Researcher: The target is a DUF5615 domain-containing protein from Clostridia, possibly a single domain of it: MNFVADESVDRDIVIAIRSSGHMVTYVAEMEPGITDEVVLNLANKLQAVLITSDKDFGEIVFRQGRVAAGVVLVRLMALSQETKARLVAGELNKHLDELRGAFSVITRNRLRIRKMR

The starting binder is this nanobody: QVQLQESGGGLVQAGGSLRLSCAASGRTIENLIIGWFRQAPGKEREFVAAVMAIIGRTYYADSVKGRFTISRDNAKNTVFLQMNSLKPEDTAVYYCAGMELNGNPRREEYYAYWGKGTQVTVSS

In silico complex, binder last:
Amino acid sequence: MNFVADESVDRDIVIAIRSSGHMVTYVAEMEPGITDEVVLNLANKLQAVLITSDKDFGEIVFRQGRVAAGVVLVRLMALSQETKARLVAGELNKHLDELRGAFSVITRNRLRIRKMR
Amino acid sequence: QVQLQESGGGLVQAGGSLRLSCAASGRTIENLIIGWFRQAPGKEREFVAAVMAIIGRTYYADSVKGRFTISRDNAKNTVFLQMNSLKPEDTAVYYCAGMELNGNPRREEYYAYWGKGTQVTVSS
């Protein structure tokens, strides 16, 4: 599956998703200071699910329908980077068929999914 | 699984211009980053420029900014490097290369697909 991760996503999470066999375009690797508009354009051109750790950005983008393929919001706290990375990759793989067109929130113990209207 | 072929190299006098082409086959460039690297005799290969074909975003080495322009034509499956204000220091073998959208376009280790190279010689 194709993902675009914005600068708010930890590199270890990106590495773990790639190791699971997914394509992740991680904008922090390519150019510092890429604007939100470039990120959204890239996600839609690639038909990719947006991954972000920025709650306000993720909710606004989904509510406004700015990314057709869907949004994954990562809300993890008080975990090692290794544990965060393993948890995110695991939840995405478990629910892969449900991510497209959805707003998915990963917290410590679950993934919550809301479909676009 | 993509084949890359460079053309447009040659001999040019300092201050002149050259346009390199990189034609891709086997796969569309639309979902790739296509870049140019160069290697002068006795030097390590260095990054020159790259373009993310899907959105047209470009990357340049500091040594060529303002003089070189990279562009793409997705319909022709081709990337171009327009080289203006050429200097003898630009003399090198120029390689076209391609990578997936999962790495740093300035780093050659992320490029999986490579052309054979084309010679550019800038005389004084």

Numbering runs sequentially along each chain, not by an antibody scheme. How does the binder sit?

Modeller: All structures and binding outcomes here are computed, and none is backed by experiment. In CDR2, the binder's M52, I54 and I55 cover a helical patch made of the target's M30, L42, K45 and L46. Its R57 forms a salt bridge with target E31, and its Y59 leans on target M30. In CDR3, P105 also meets M30, while L101 rests against target L46 and makes a backbone hydrogen bond to target T25, on a strand. This design is our reference until another ranks above it.

Researcher: The first step changes N to K at position 104, which only grazes target E29. Does that make the binder less effective?

Modeller: Yes, far less effective in the prediction, with no reliable pose. Lysine might seem a natural partner for glutamate, and the contacts don't explain the loss.

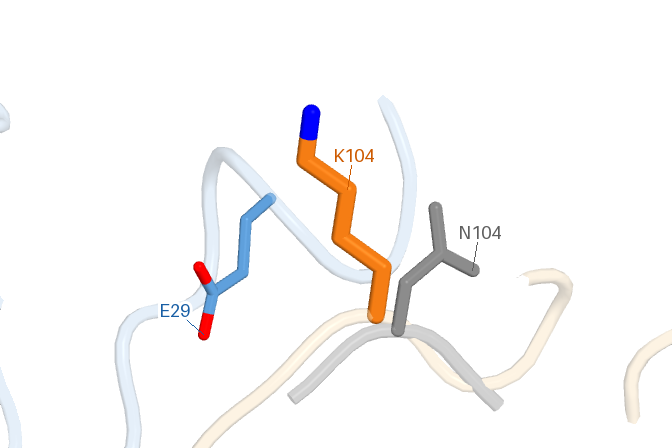
N to K at position 104 near target E29, with the old side chain gray, the new one orange and target residues blue. These views use one predicted model apiece and draw its polar contacts as dashes; a bond that most other predictions lack is treated as absent in the text.

Researcher: Take R to K at position 57 with G to N at position 103. R57 pairs with target E31, and G103 brushes target R18, E29 and M30. How does this rank?

Modeller: Far below the reference in predicted binding, without a settled pose. Lysine keeps the charge but alters its geometry, and asparagine adds bulk to the loop. Either could be responsible.

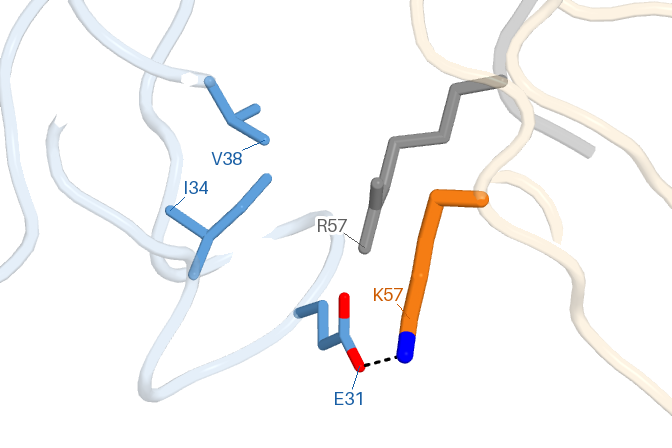
R to K at position 57, with target E31, I34 and V38.

Researcher: Does the binder do better with just G to V at position 103, beside target R18, E29 and M30?

Modeller: No, it is predicted to bind much worse, and no convincing pose emerges. A branched side chain may crowd the target or prevent a backbone shape that glycine allows.

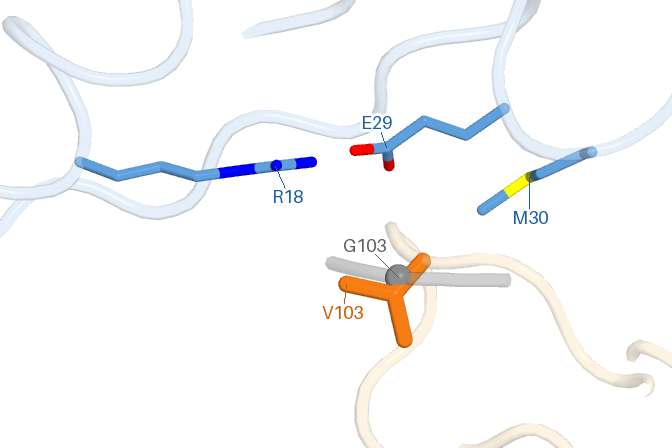
G to V at position 103, laid onto the earlier pose, with target R18, E29 and M30.

Researcher: Suppose the reference acquires L to M at position 101, which contacts target T25 and L46. Which way would binding move?

Modeller: Probably nowhere; the prediction stays flat. Methionine keeps the backbone bond to T25 and the packing against L46, so a similarly sized nonpolar residue seems to serve equally well. The reference keeps its leucine.

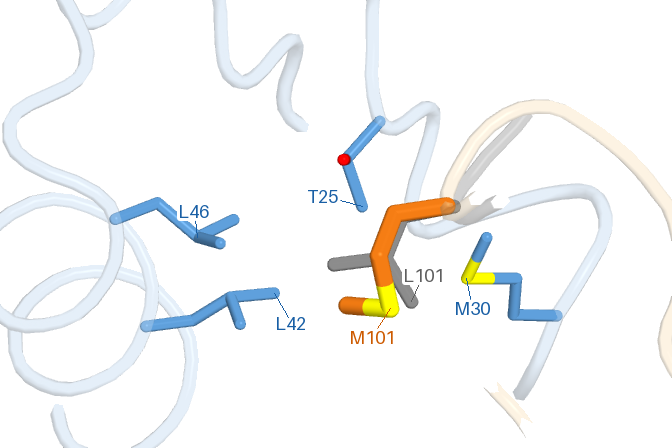
L to M at position 101, with target T25, M30, L42 and L46.

Researcher: Would you expect Y to M at position 59 with N to L at position 102 to loosen the hold? Y59 lies on target M30, and N102 skims target R18, M23, V24 and E29.

Modeller: Yes, the predicted hold loosens greatly, and the placement becomes uncertain. Leucine may be unsuited to that partly charged surface, but I can't separate its effect from the loss of the ring.

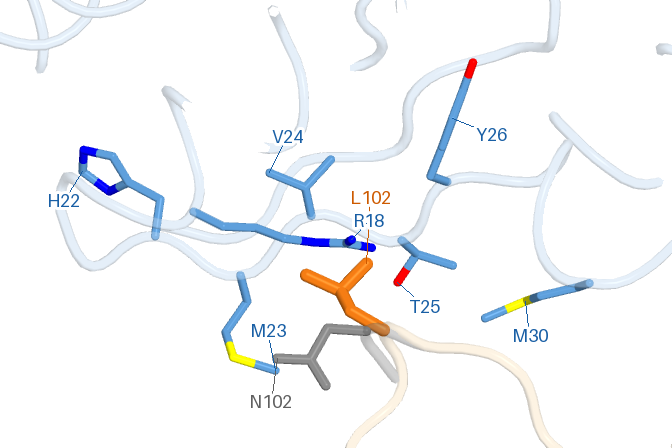
N to L at position 102, laid onto the earlier pose, with target residues including R18, M23 and V24.

Researcher: Now I to L at position 55 with R to P at position 57. I55 sits against target L42 and K45, and R57 bridges to E31. Is the binder less effective?

Modeller: Yes, less effective as modelled, with no dependable pose. Proline cannot form the salt bridge and constrains the backbone, while leucine reshapes a packing contact. Both could contribute.

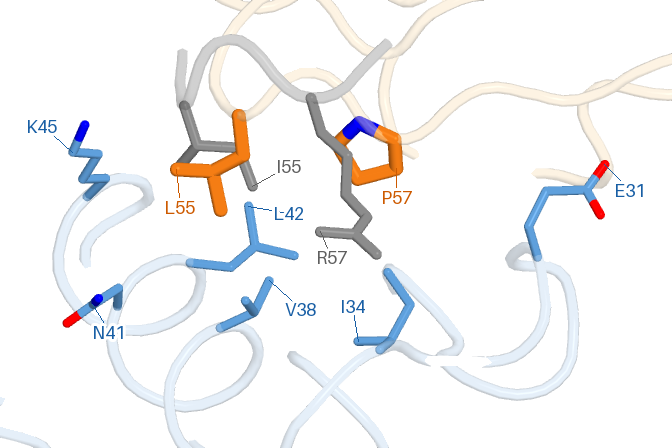
I to L at position 55 and R to P at position 57, with target residues including E31, L42 and K45.

Researcher: Where does I to Y at position 55 rank, at that same contact with target L42 and K45?

Modeller: Far below the reference in the prediction, and its pose is unresolved. I infer that a large ring fits poorly where the compact isoleucine meets the helix.

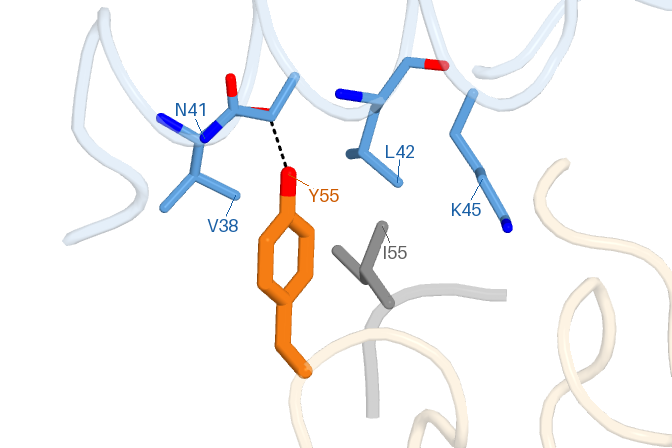
I to Y at position 55, with target V38, N41, L42 and K45.

Researcher: The next step combines I to F at position 33, in CDR1, with G to S at position 103. I33 hardly reaches target M30, and G103 lies lightly against R18, E29 and M30. Is binding better?

Modeller: No, predicted binding is worse. F33 now packs against M30, while S103 only brushes E29 and M30. Given the valine result, I suspect the loss of glycine, though the phenylalanine could also be costly.

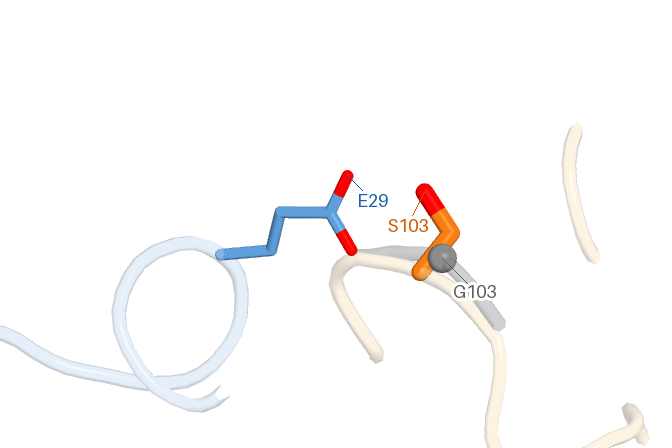
G to S at position 103, with target E29.

Researcher: If the reference takes L to G at position 101, next to target T25 and L46, where does binding go?

Modeller: Downward, most likely, and there is no trustworthy pose. Glycine could still make a backbone bond, so the likelier costs are lost packing on L46 and a floppier loop.

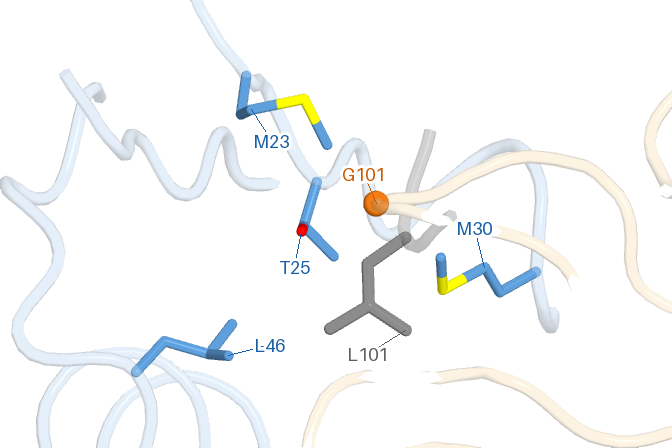
L to G at position 101, laid onto the earlier pose, with target M23, T25, M30 and L46.

Researcher: Would R to K at position 57 with Y to L at position 59 loosen the hold? The old residues meet target E31 and M30, respectively.

Modeller: No, the predicted hold is about unchanged. K57 gives up the salt bridge and lies on target M30 and I34, while L59 contacts M30 and E31. The binder's N102 gains a hydrogen bond to the backbone of target V24, and its P105 reaches target E29. These contacts may offset the lost bridge. Neither change is kept.

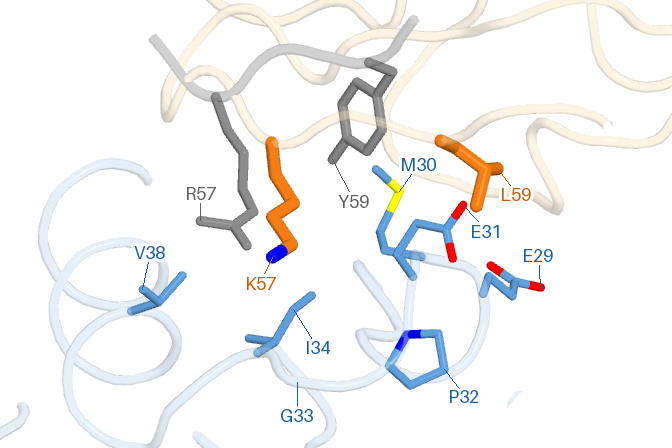
R to K at position 57 and Y to L at position 59, with target residues including M30, E31 and I34.

Researcher: Pair R to K at position 57 with L to N at position 101, affecting the bridge to target E31 and the contacts with T25 and L46. Is the binder less effective?

Modeller: Yes, far less by prediction, with no clear pose. K57 was tolerated alongside L59, so suspicion leans toward the polar asparagine facing nonpolar L46, although this step doesn't isolate it.

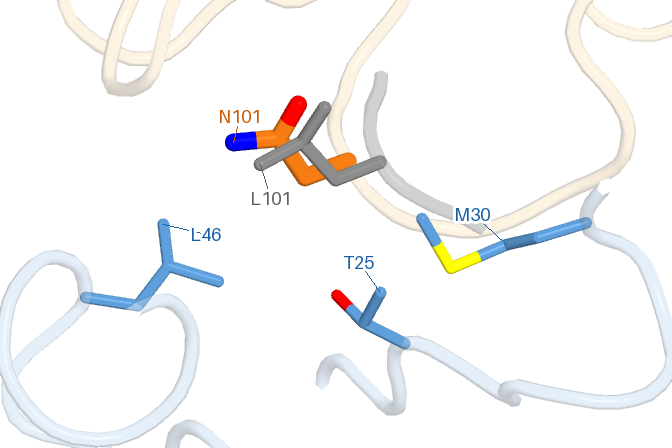
L to N at position 101, with target T25, M30 and L46.

Researcher: How does R to K at position 57 rank with E to Q at position 100? R57 pairs with target E31, and E100 just reaches target M23.

Modeller: Below the reference, as computed, and without a secure pose. Glutamine removes a charge at the edge of the site, but the contacts don't reveal which change matters.

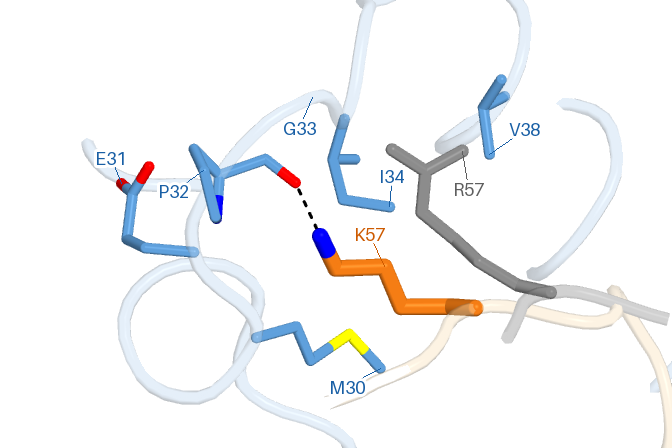
R to K at position 57, with target residues including E31, I34 and V38.

Researcher: Does the binder do better with Y to W at position 59, which rests on target M30?

Modeller: Yes, it is predicted to bind better, and this becomes the reference. W59 hydrogen bonds to target E31, presumably through its ring NH. That seems to outweigh the loss of the backbone bond between the binder's L101 and target T25.

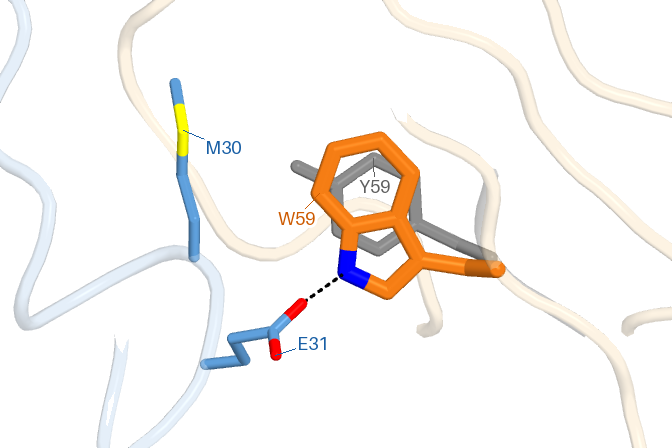
Y to W at position 59, with target M30 and E31.

Researcher: Suppose this reference acquires N to F at position 31 and L to R at position 101. The binder's N31 grazes target L46, and its L101 now lies against T25, M30 and L46. Which way does binding move?

Modeller: Sharply downward in the prediction, with no credible pose. A charge probably suits that largely nonpolar patch poorly, though the bulky F31 may share the blame.

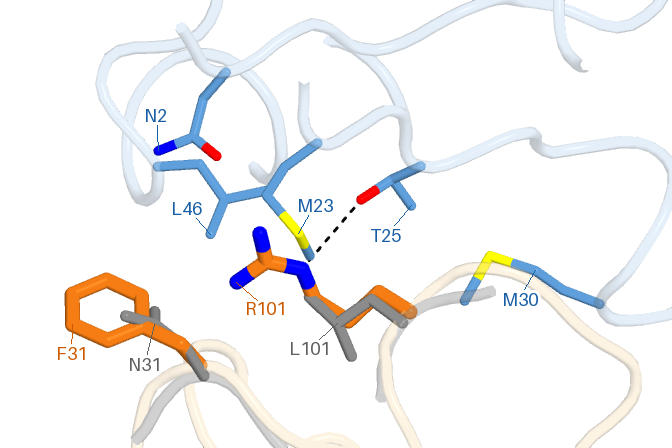
N to F at position 31 and L to R at position 101, with target residues including T25, M30 and L46.

Researcher: Would M to L at position 52 with A to V at position 53 loosen the hold? In the reference, M52 touches target M30, and A53 has no lasting target contact.

Modeller: No, the modelled hold tightens, and both changes carry forward. L52 packs against M30 and L42, and the binder's W59 settles onto M30. V53 still makes no consistent contact. Leucine may fill the patch more snugly, or valine may steady the loop; neither can be credited alone.

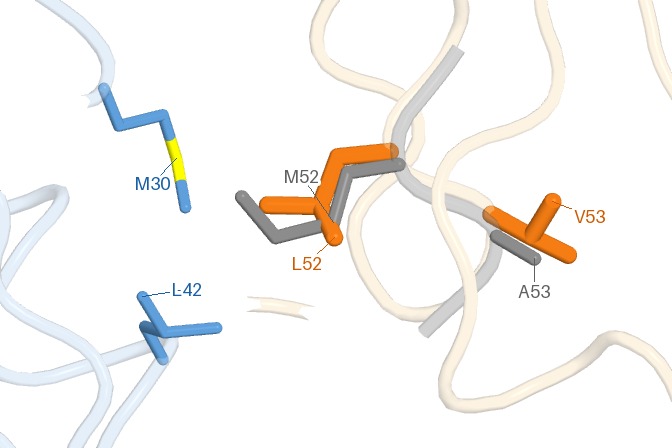
M to L at position 52 and A to V at position 53, with target M30 and L42.

Researcher: G103 now makes a backbone hydrogen bond to target E29. Does G to A at position 103 make the binder less effective?

Modeller: Yes, the predicted loss is large. A103 merely brushes E29 and M30, and the binder's N104 bonds to the E29 backbone instead. W59 loses its packing on target M30, and L101 loses its packing on target T25. Even a methyl group appears to shift the loop, consistent with every substitution tried here ranking lower.

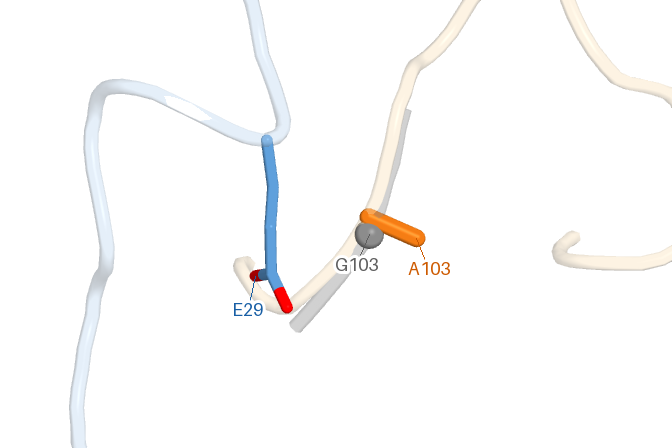
G to A at position 103, with target E29.

Researcher: How does R to Y at position 57 rank? The arginine forms its salt bridge with target E31 and also touches V38.

Modeller: Above the reference in predicted binding, so it becomes the new one. Y57 lies across target E31, I34 and V38. The binder's W59 gains packing on E31 and a hydrogen bond to the backbone of target M30. A broad ring covering these residues seems worth more than the charge pair.

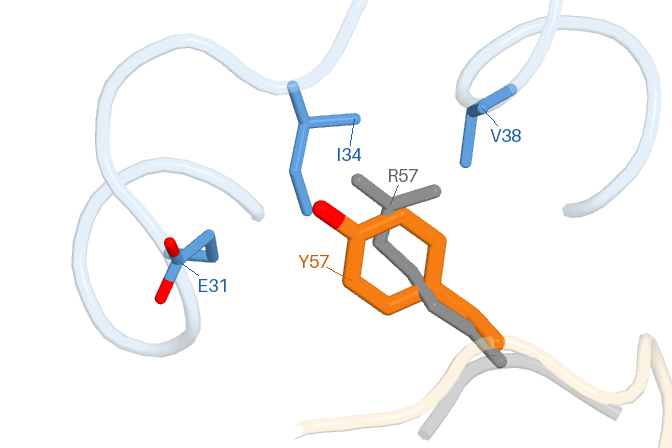
R to Y at position 57, with target E31, I34 and V38.

Researcher: Is binding better with I to W at position 54 and L to Q at position 101? I54 contacts target K45 and L46, and L101 contacts T25 and L46.

Modeller: No, it is predicted to be much worse, with no firm pose. Both changes disturb the packing around L46, one adding bulk and the other polarity, and either could account for the drop.

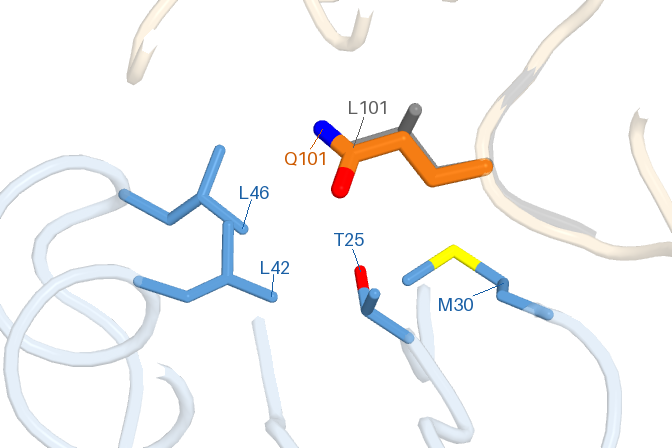
L to Q at position 101, laid onto the earlier pose, with target T25, M30, L42 and L46.

Researcher: Which design comes out best overall?

Modeller: The one carrying L52, V53, Y57 and W59. It ranks far above the start in predicted binding, with a confidently modelled interface: QVQLQESGGGLVQAGGSLRLSCAASGRTIENLIIGWFRQAPGKEREFVAAVLVIIGYTWYADSVKGRFTISRDNAKNTVFLQMNSLKPEDTAVYYCAGMELNGNPRREEYYAYWGKGTQVTVSS

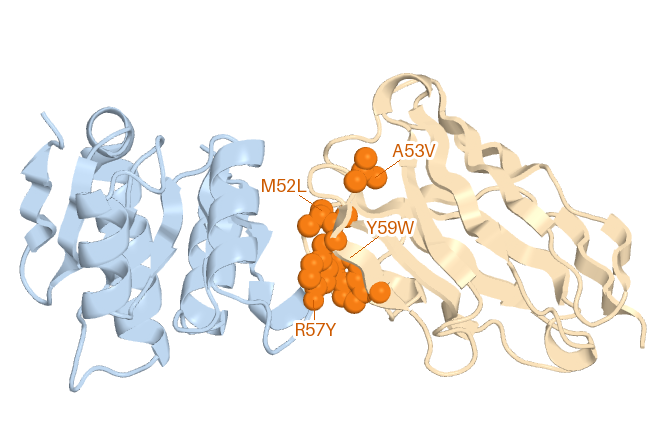
The final complex, with the target pale blue, the binder pale orange and side chains that differ from the start as orange spheres.

Researcher: What does this target want from a binder?

Modeller: The predictions favor aliphatic side chains over its nonpolar patch and aromatic ones around E31. In CDR2, L52, introduced together with V53, covers target M30 and L42. I54 meets K45 and L46, and I55 meets N41, L42 and K45. Tyrosine at position 57 spans target E31, I34 and V38 with no need for a salt bridge, while tryptophan at position 59 both packs against and hydrogen bonds to M30 and E31.

In CDR3, they favor a medium-sized nonpolar residue at position 101, leucine or methionine, against target T25 and L46. Glycine at position 103 bonds through its backbone to target E29, and P105 rests on target M30.

They argue against a side chain at position 103, tyrosine at 55, lysine at 104 and glycine at 101. Polar or charged residues at 101 and tryptophan at 54 also look unfavorable, though those appear only alongside other changes.